Minibinder mutations against a peptidoglycan binding-like domain-containing protein

A phenylalanine in a loop of the target stood out at this site, with a tyrosine, an isoleucine and a leucine of the starting binder gathered around it. The target was a peptidoglycan binding-like domain-containing protein from unclassified Deltaproteobacteria, possibly a single domain of it, and the binder was a 66-residue minibinder. Nothing here was measured; every structure and every effect on binding was predicted.

Target sequence: MQFLDEKNNPLANQKYIIEIDGILSKGSTDGDGKIEQSIPPNARGGKIVIGELRDEYLLNFGHIDPIEEISGVQGRLNNLGYDCGLIDGVLGKQTKEALLAYQNDHGLNKSGDIDEETRRHLKEKHGS

Starting binder sequence: SGKILKIVRQTPLSEDTAEFLLIDNDGNEYVIYYEETEKEITNILYRKHEDGSLDRLLTVILKFEQ

Modelled complex:
């Protein structure tokens, strides 16, 4: 419940940390709960941590690589809440852990790798 | 630590707009409206109540560097 103002007001004058492709910035929302942040035109992902309890959500940049690319798998996993960290196109430890968590949650073979069953399921679950 | 919102559905609305439905670990529902223009991306976060009403919580404007 701490992400919400239970009085249904915007998150005004709240401290935040925003991460864009691994680069952190700090600020405070304005009186209307607004943040403005400059980004590179090809930014792939980010997140915001906001408020006293550090509520967190992923930012959508509209760009997700094809499912056939490791970066495309990472982007979809991140959007579905399976944090791969940076979308770097590398099947590293954090990405393997996210794959295992995804596979376990959906009753798939727990390979920890991008197998075809997982790729197909992920594309269908994400919707693109 | 606080709550983490997980996207549970993405619905494209147009080429440059989409709706994301999210939940937190207590089952509360949220909506993000995404819009992209030539100059910026906007994410508007709402709390979605059981009656379907939306309360705006946060607006994030991501301006493209030139």
């Amino acid at each position: 419940m701490q992400f919400l103002d239970e009085k249904n007001n915007p998150l005004a004058n709240q401290k935040y940390i925003i991460e864009i492709d691994g680069i952190l910035s700090k600020g405070s929302t304005d009186g209307d709960g607004k943040i403005e942040q400059s980004i590179p035109p090809n930014a792939r992902g980010g997140k915001i941590v906001i408020g006293e309890l550090r509520d967190e959500y992923l930012l959508n940049f509209g760009h997700i690589d094809p499912i056939e690319e490791i970066s495309g798998v990472q982007g979809r996993l991140n959007n579905l809440g399976y944090d791969c960290g940076l979308i770097d196109g590398v099947l590293g430890k954090q990405t393997k852990e996210a794959l295992l968590a995804y596979q376990n949650d959906h009753g798939l073979n727990k390979s920890g790798d991008i197998d075809e069953e997982t790729r197909r399921h992920l594309k269908e679950k994400h919707g693109s | 630590s606080g709550k983490i919102l997980k996207i549970v559905r993405q619905t494209p609305l147009s080429e440059d707009t989409a709706e994301f439905l999210l939940i937190d670990n207590d089952g509360n529902e949220y909506v993000i409206y995404y819009e992209e223009t030539e100059k910026e991306i906007t994410n508007i976060l709402y709390r979605k109540h059981e009656d379907g009403s939306l309360d705006r919580l946060l607006t994030v404007i991501l301006k493209f560097e030139q």

In the starting model, the binder's fifth strand paired backbone to backbone with the target strand running from G33 to I39. The binder's N-terminal loop lay along target L53 to Y57, and its middle strands met target Y57 to G62, including that phenylalanine, F61. Each mutant was made from the running best, initially the starting design, and compared with it. All mutations were in the binder, and target residues are marked as such.

1. I7E put a glutamate in the first strand, where the isoleucine had only grazed target N79. The mutation was expected to leave binding about as it was, and it was not kept. E7 lay against target I87 and formed a backbone hydrogen bond with it, while binder D55 lost its contact with target N8. The gain and the loss may have offset each other.

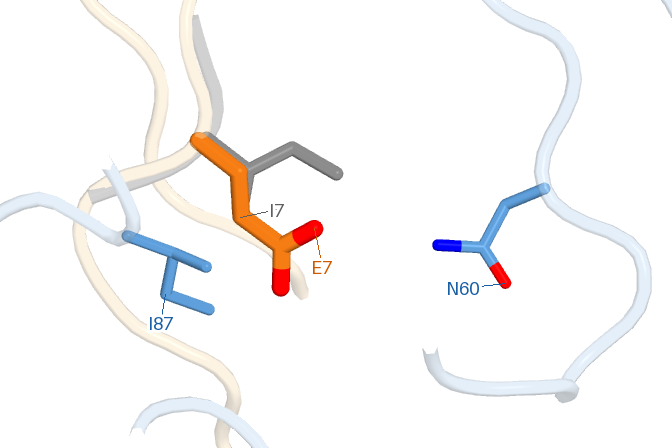
I7E near target N60 and I87, with the old binder laid onto the new pose; close-ups show the old side chain in gray, the new one in orange and target residues in blue. In every panel, a dashed line is a polar contact in that particular model; a bond that most other predictions lack is treated as absent in the text.

2. T59D changed a fifth-strand threonine that rested on target K34 and shared backbone hydrogen bonds with target G33 and I35. Engineered into the running best, the mutation roughly preserved predicted binding, and T59 stayed. The aspartate kept the same contacts, as befits a pairing made through the main chain, but formed no salt bridge with the neighbouring lysine. Elsewhere, binder R56 let go of target D32, and V60 of target I48, at no evident cost.

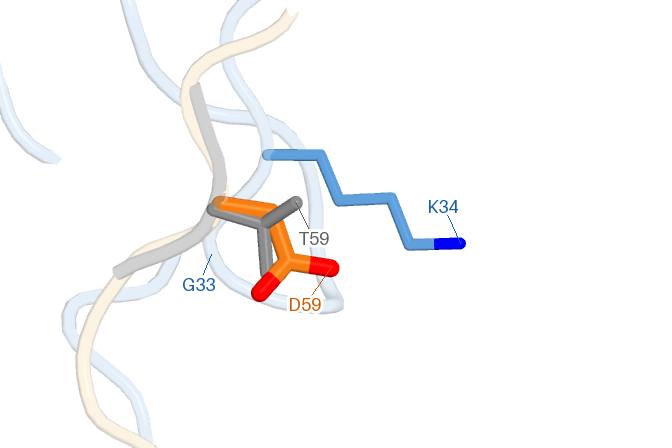
T59D beside target G33 and K34.

3. V60A shortened a fifth-strand valine that sat against target I48 and L59. The likely effect was weaker predicted binding, so the mutant was dropped. The alanine only brushed target I35, I48 and L59. A lone methyl group was probably too small to cover this hydrophobic patch.

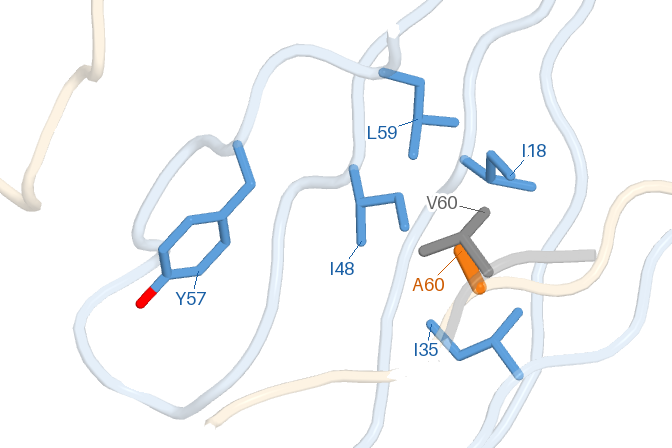
V60A among target I18, I35, I48, Y57 and L59.

4. K3R exchanged one positive side chain for another in the N-terminal loop, where the lysine's backbone was hydrogen-bonded to target D55 and E56. As for predicted binding, the mutation made little difference, and it was not adopted. The arginine retained those bonds and also leaned on target D55, while V60 lost touch with target I48. The hold at this position seemed to come mostly from the backbone, which either residue could supply.

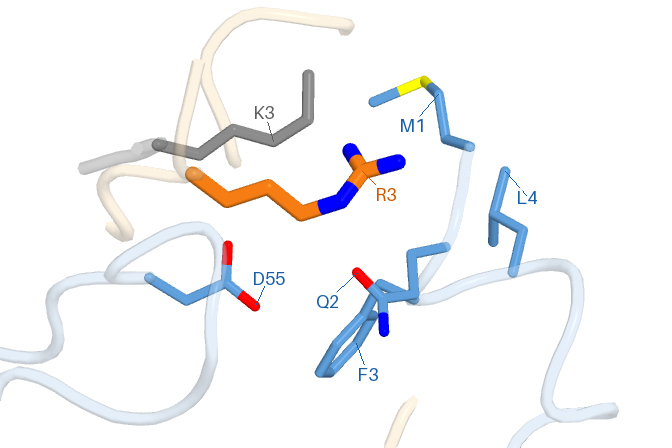
K3R with target M1, Q2, F3, L4 and D55.

5. D26V replaced a loop aspartate, which had no lasting contact with the target, with a hydrophobic residue. Per the model, binding moved neither up nor down to any real extent, and the running best was unchanged. The valine did not engage the target either, which probably explained the indifference. Binder R47, D55 and L57 picked up contacts with target N8, but these brought no apparent benefit.

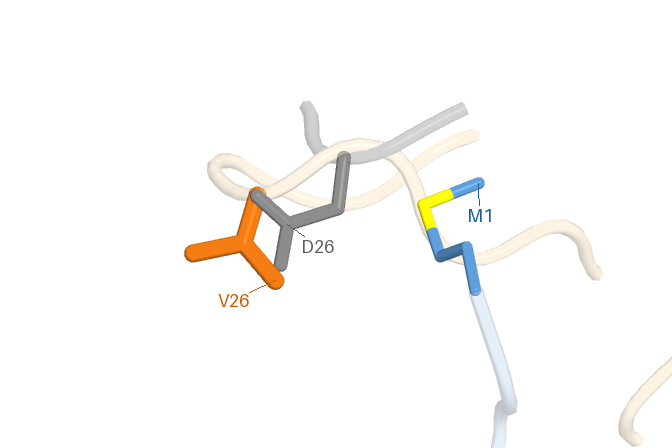
D26V with target M1.

6. G2T and R47P were made together. G2, in the N-terminal loop, had a backbone hydrogen bond with target L53, and R47, in the fourth strand, had no consistent partner on the target. The pair was expected to weaken binding and was discarded. T2 still bonded to the backbone of target L53, P47 stayed out of contact, and I4 gained a contact with target E56, but R56 lost its salt bridge and hydrogen bond to target D32. Proline may have distorted the strand, or the loop may have needed glycine's flexibility; neither mutation was tested alone.

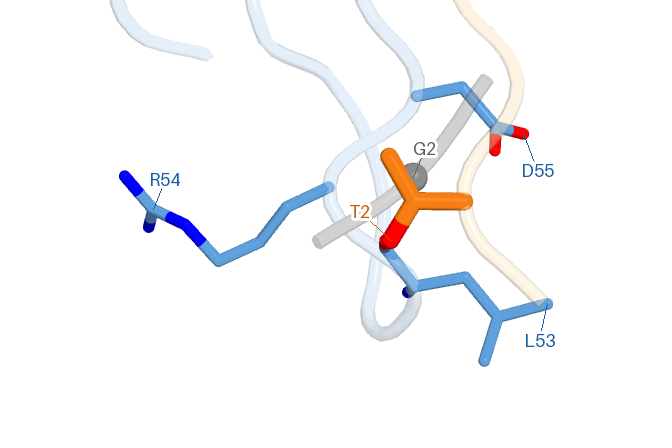
G2T near target L53, R54 and D55, with the old binder laid onto the new pose.

7. I41A and L58G changed a fourth-strand isoleucine that touched target F61 and a fifth-strand leucine that touched target I35. Engineered into the running best, the mutations greatly loosened predicted binding, and neither was kept. The mutant could not be placed reliably on the target, so its contacts were unknown. Loss of hydrophobic bulk was a plausible cause, as was glycine's poor fit to a strand, but the share of each mutation could not be separated.

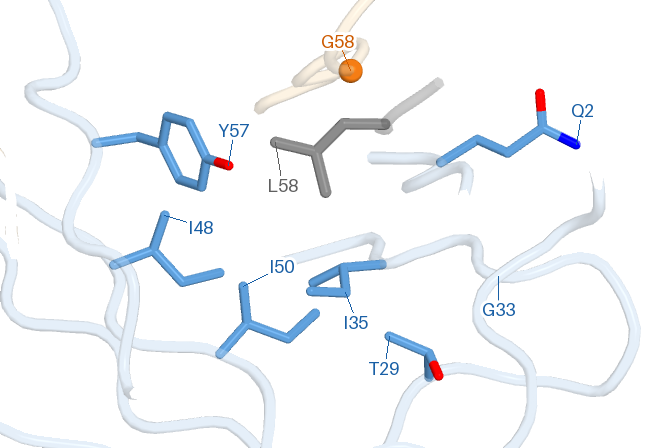
L58G with nearby target residues, including I35, I48, I50 and Y57.

8. L45K and L57Q made two leucines polar. L45, in the fourth strand, had lain against target Y57, while L57, in the fifth, had both touched target L11 and bonded to its backbone. The likely effect, as computed, was much weaker binding, and both leucines stayed. No trustworthy arrangement of the complex emerged. Burying a charge or an amide against nonpolar surface means stripping away its water, and that cost may have applied at either position or both.

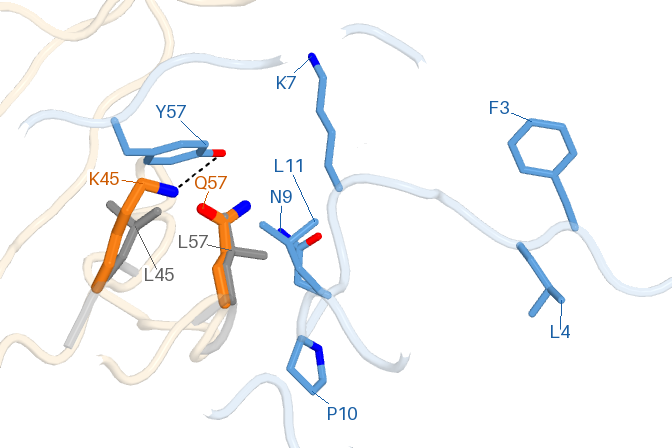
L57Q and L45K with nearby target residues, including F3, L4, L11 and Y57.

9. L62T placed a smaller, partly polar residue in the fifth strand, where the leucine was tucked against target I39 and F61. This mutation hurt predicted binding badly and was rejected. The threonine still reached both residues. Farther off, binder K3, I4 and Y46 gained contacts, while the backbone bond from L5 to target E56, the salt bridge from R56 to target D32 and the contact of binder D55 with target N8 disappeared. The local contacts did not explain so large a drop, though threonine presumably filled the hydrophobic space less well.

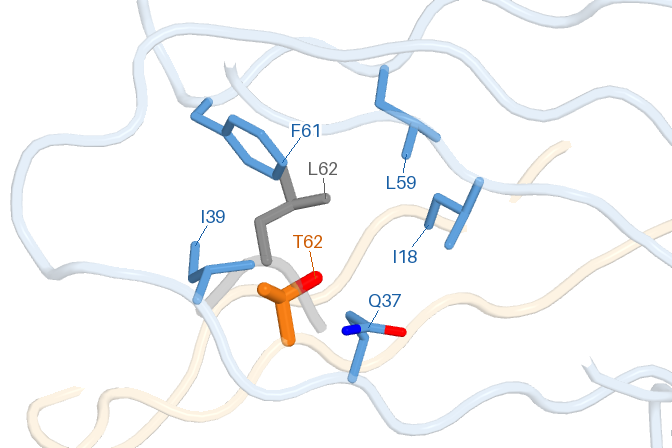
L62T among target I18, Q37, I39, L59 and F61.

10. K3R returned, this time with V60I. The backbone of K3 had bonded to target D55 and E56, and V60 had rested on target I48 and L59. Per the model, binding stayed about level with the running best, and the pair was not carried forward. R3 behaved as before, I60 kept the valine's partners, and extra contacts formed around target N8. Taken with mutant 3, this suggested that position 60 needed about a valine's bulk and gained little from more.

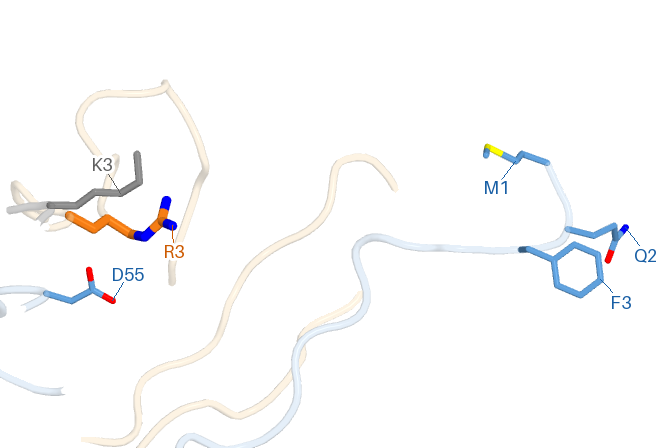
K3R with target M1, Q2, F3 and D55.

11. N43Q added a methylene group to a fourth-strand asparagine that was hydrogen-bonded to the backbone of target N60. The mutation was expected to improve binding, and this mutant became the running best. The glutamine kept the hydrogen bond and also settled against target N60, although binder Y34 no longer pressed on target F61 and G62. The longer side chain probably allowed the same amide chemistry with a closer fit to the target loop.

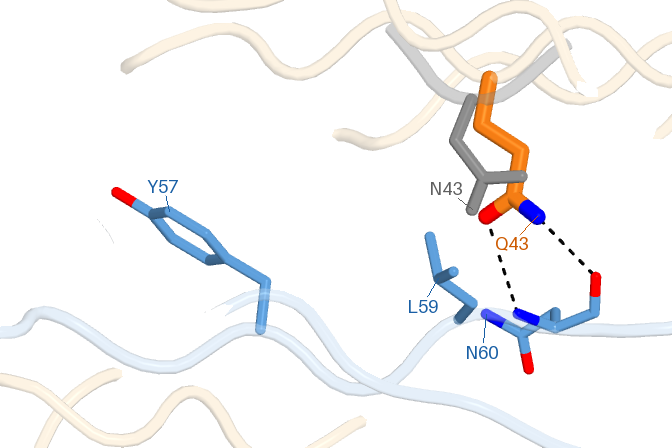
N43Q beside target Y57, L59 and N60.

12. L45Y, made in the design now carrying Q43, put an aromatic ring where the fourth-strand leucine had met target Y57. Engineered into the running best, the mutation loosened modelled binding, so L45 stayed. The tyrosine still touched target Y57 and added a hydrogen bond to the backbone of target L58. However, binder L58 lost target I50, and binder L62 traded target Q37 for target L59. The larger ring may have disturbed the neighbouring strand more than the new bond could repay.

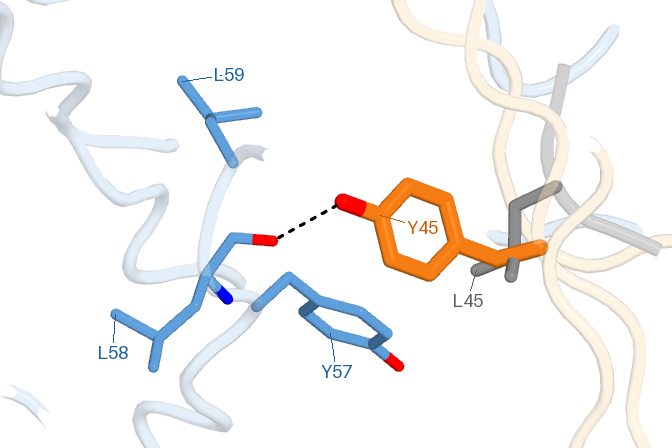
L45Y beside target Y57, L58 and L59.

13. Q10G and D55N altered the first and fifth strands. Q10 had bonded to target H126 in the starting model but had no stable contact in the running best, and binder D55 only skimmed target K7 and N8. The likely effect was that predicted binding became neither stronger nor weaker, and the pair was left behind. G10 came just within reach of target H126, and N55 rested on target N8. Neither original side chain appeared to contribute much in this design.

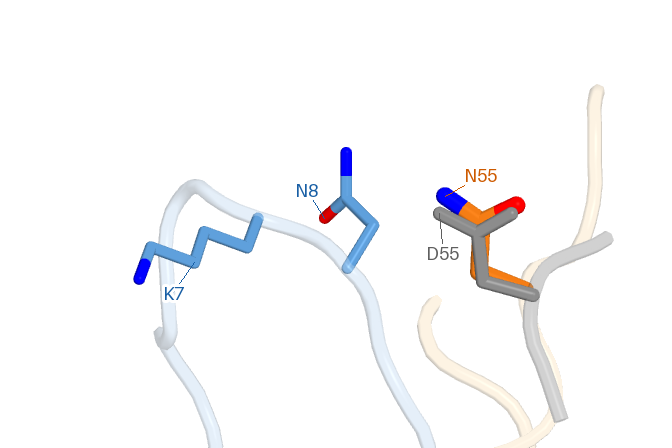
D55N beside target K7 and N8.

14. I7E was tried again, now with T17S. In the running best, I7 in the first strand made only glancing contact with target N60, and T17 in the second strand had no regular partner. The pair helped predicted binding, and both mutations joined N43Q in the running best. E7 hydrogen-bonded to target N60 and paired with the backbone of target I87, while S17 lightly touched target H63. Q43 gained a further hydrogen bond to target N60, and Y34 again lay against target G62. A polar network around target N60, made possible by Q43, could explain the difference from mutant 1. T17S was never tested alone, however, so the credit belonged to the pair.

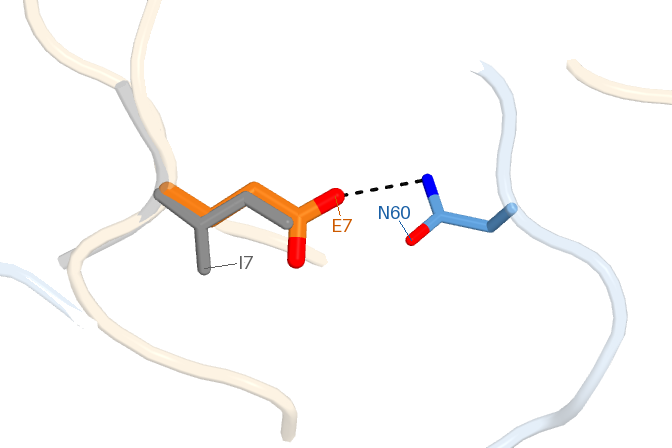
I7E near target N60, with the old binder laid onto the new pose.

15. R9K and E65G came together. R9, in the first strand, had been at the fringe of target N78, N79 and I87. E65, in the C-terminal loop, had lain across target S38 and I39 and bonded to the latter's backbone. Per the model, binding moved downward relative to the running best, which was retained. K9 made no persistent contact, G65 kept only the backbone bond, and Q43 lost its newly gained bond to target N60. Removing the side chain at position 65 may have loosened the end of the strand pairing, but R9K could also have contributed.

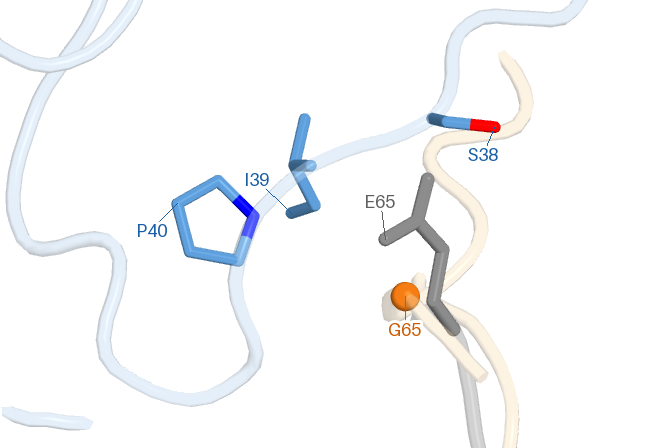
E65G beside target S38, I39 and P40.

16. K3R was combined with L62Y. By now K3 touched target L4 and D55 besides making its backbone bonds, and L62 sat against target Q37, I39 and F61. The pair was expected to weaken binding severely and was not kept. R3 held the backbone bonds but lost target L4, and Y62 contacted target I39, L59 and F61. Binder L57 and V60 gained contacts, whereas I4, F20 and I32 parted from target E56, N60 and Y57, respectively. Since K3R had been neutral in an earlier background, the tyrosine was the likelier cause, perhaps because it was too bulky for a space that suited leucine.

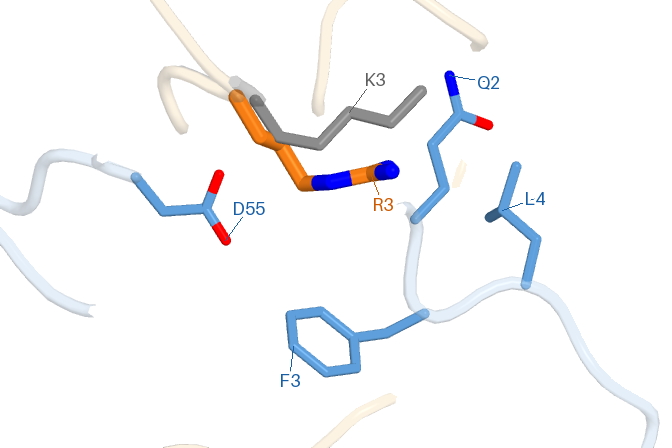
K3R with target Q2, F3, L4 and D55, with the old binder laid onto the new pose.

17. K63P and E65K changed the end of the fifth strand and the loop after it. K63 had formed a salt bridge with target E36 and backbone hydrogen bonds with target Q37 and I39, and E65 had contacted target S38 and I39. The likely effect was far weaker predicted binding, and the mutant was set aside. The model found no dependable position for it on the target. Proline has neither a backbone NH nor a charge, so it probably broke both the strand pairing and the salt bridge, although the charge reversal at position 65 may have added to the loss.

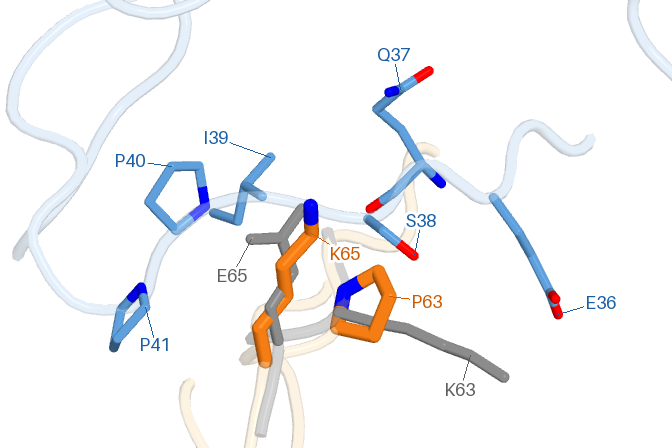
E65K and K63P along target E36 to P41, with the mutant laid onto the earlier design's pose.

The best design overall was mutant 14, which carried I7E, T17S and N43Q. It was predicted to bind far better than the starting design, and its interface was modelled with confidence.

Final binder sequence: SGKILKEVRQTPLSEDSAEFLLIDNDGNEYVIYYEETEKEITQILYRKHEDGSLDRLLTVILKFEQ

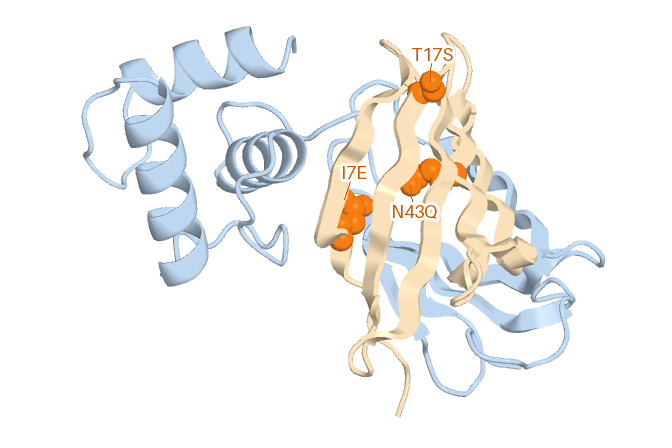
The whole final complex, with the target in pale blue, the binder in pale orange and the side chains that differ from the start as orange spheres.

The predictions favored a binder with an intact fifth strand paired along target G33 to I39, through the backbones of binder T59, I61, K63 and E65. Beside that pairing they favored medium-sized aliphatic side chains. The clearest case was leucine at position 62, against target I39 and F61. Leucine also did better than tyrosine at position 45, against target Y57, and valine or isoleucine did better than alanine at position 60, although V60 was not among the final design's steady contacts. I41, L57 and L58 probably belonged to the same hydrophobic support, but they were changed only in double mutants.

The predicted gains came with closer polar contact around target N60, from glutamine at position 43 and then from glutamate at position 7 together with serine at position 17. In the final model, the first strand also reached target H63 to D65, N78, N79, L86 and I87. Substitutions at binder positions 3, 26, 55 and 59 made little difference, as did added contacts with target N8. The predictions argued against shrinking the hydrophobic side chains, making them polar or replacing the leucines with tyrosine and, on the evidence of double mutants, against glycine or proline in the stretch that paired with the target strand.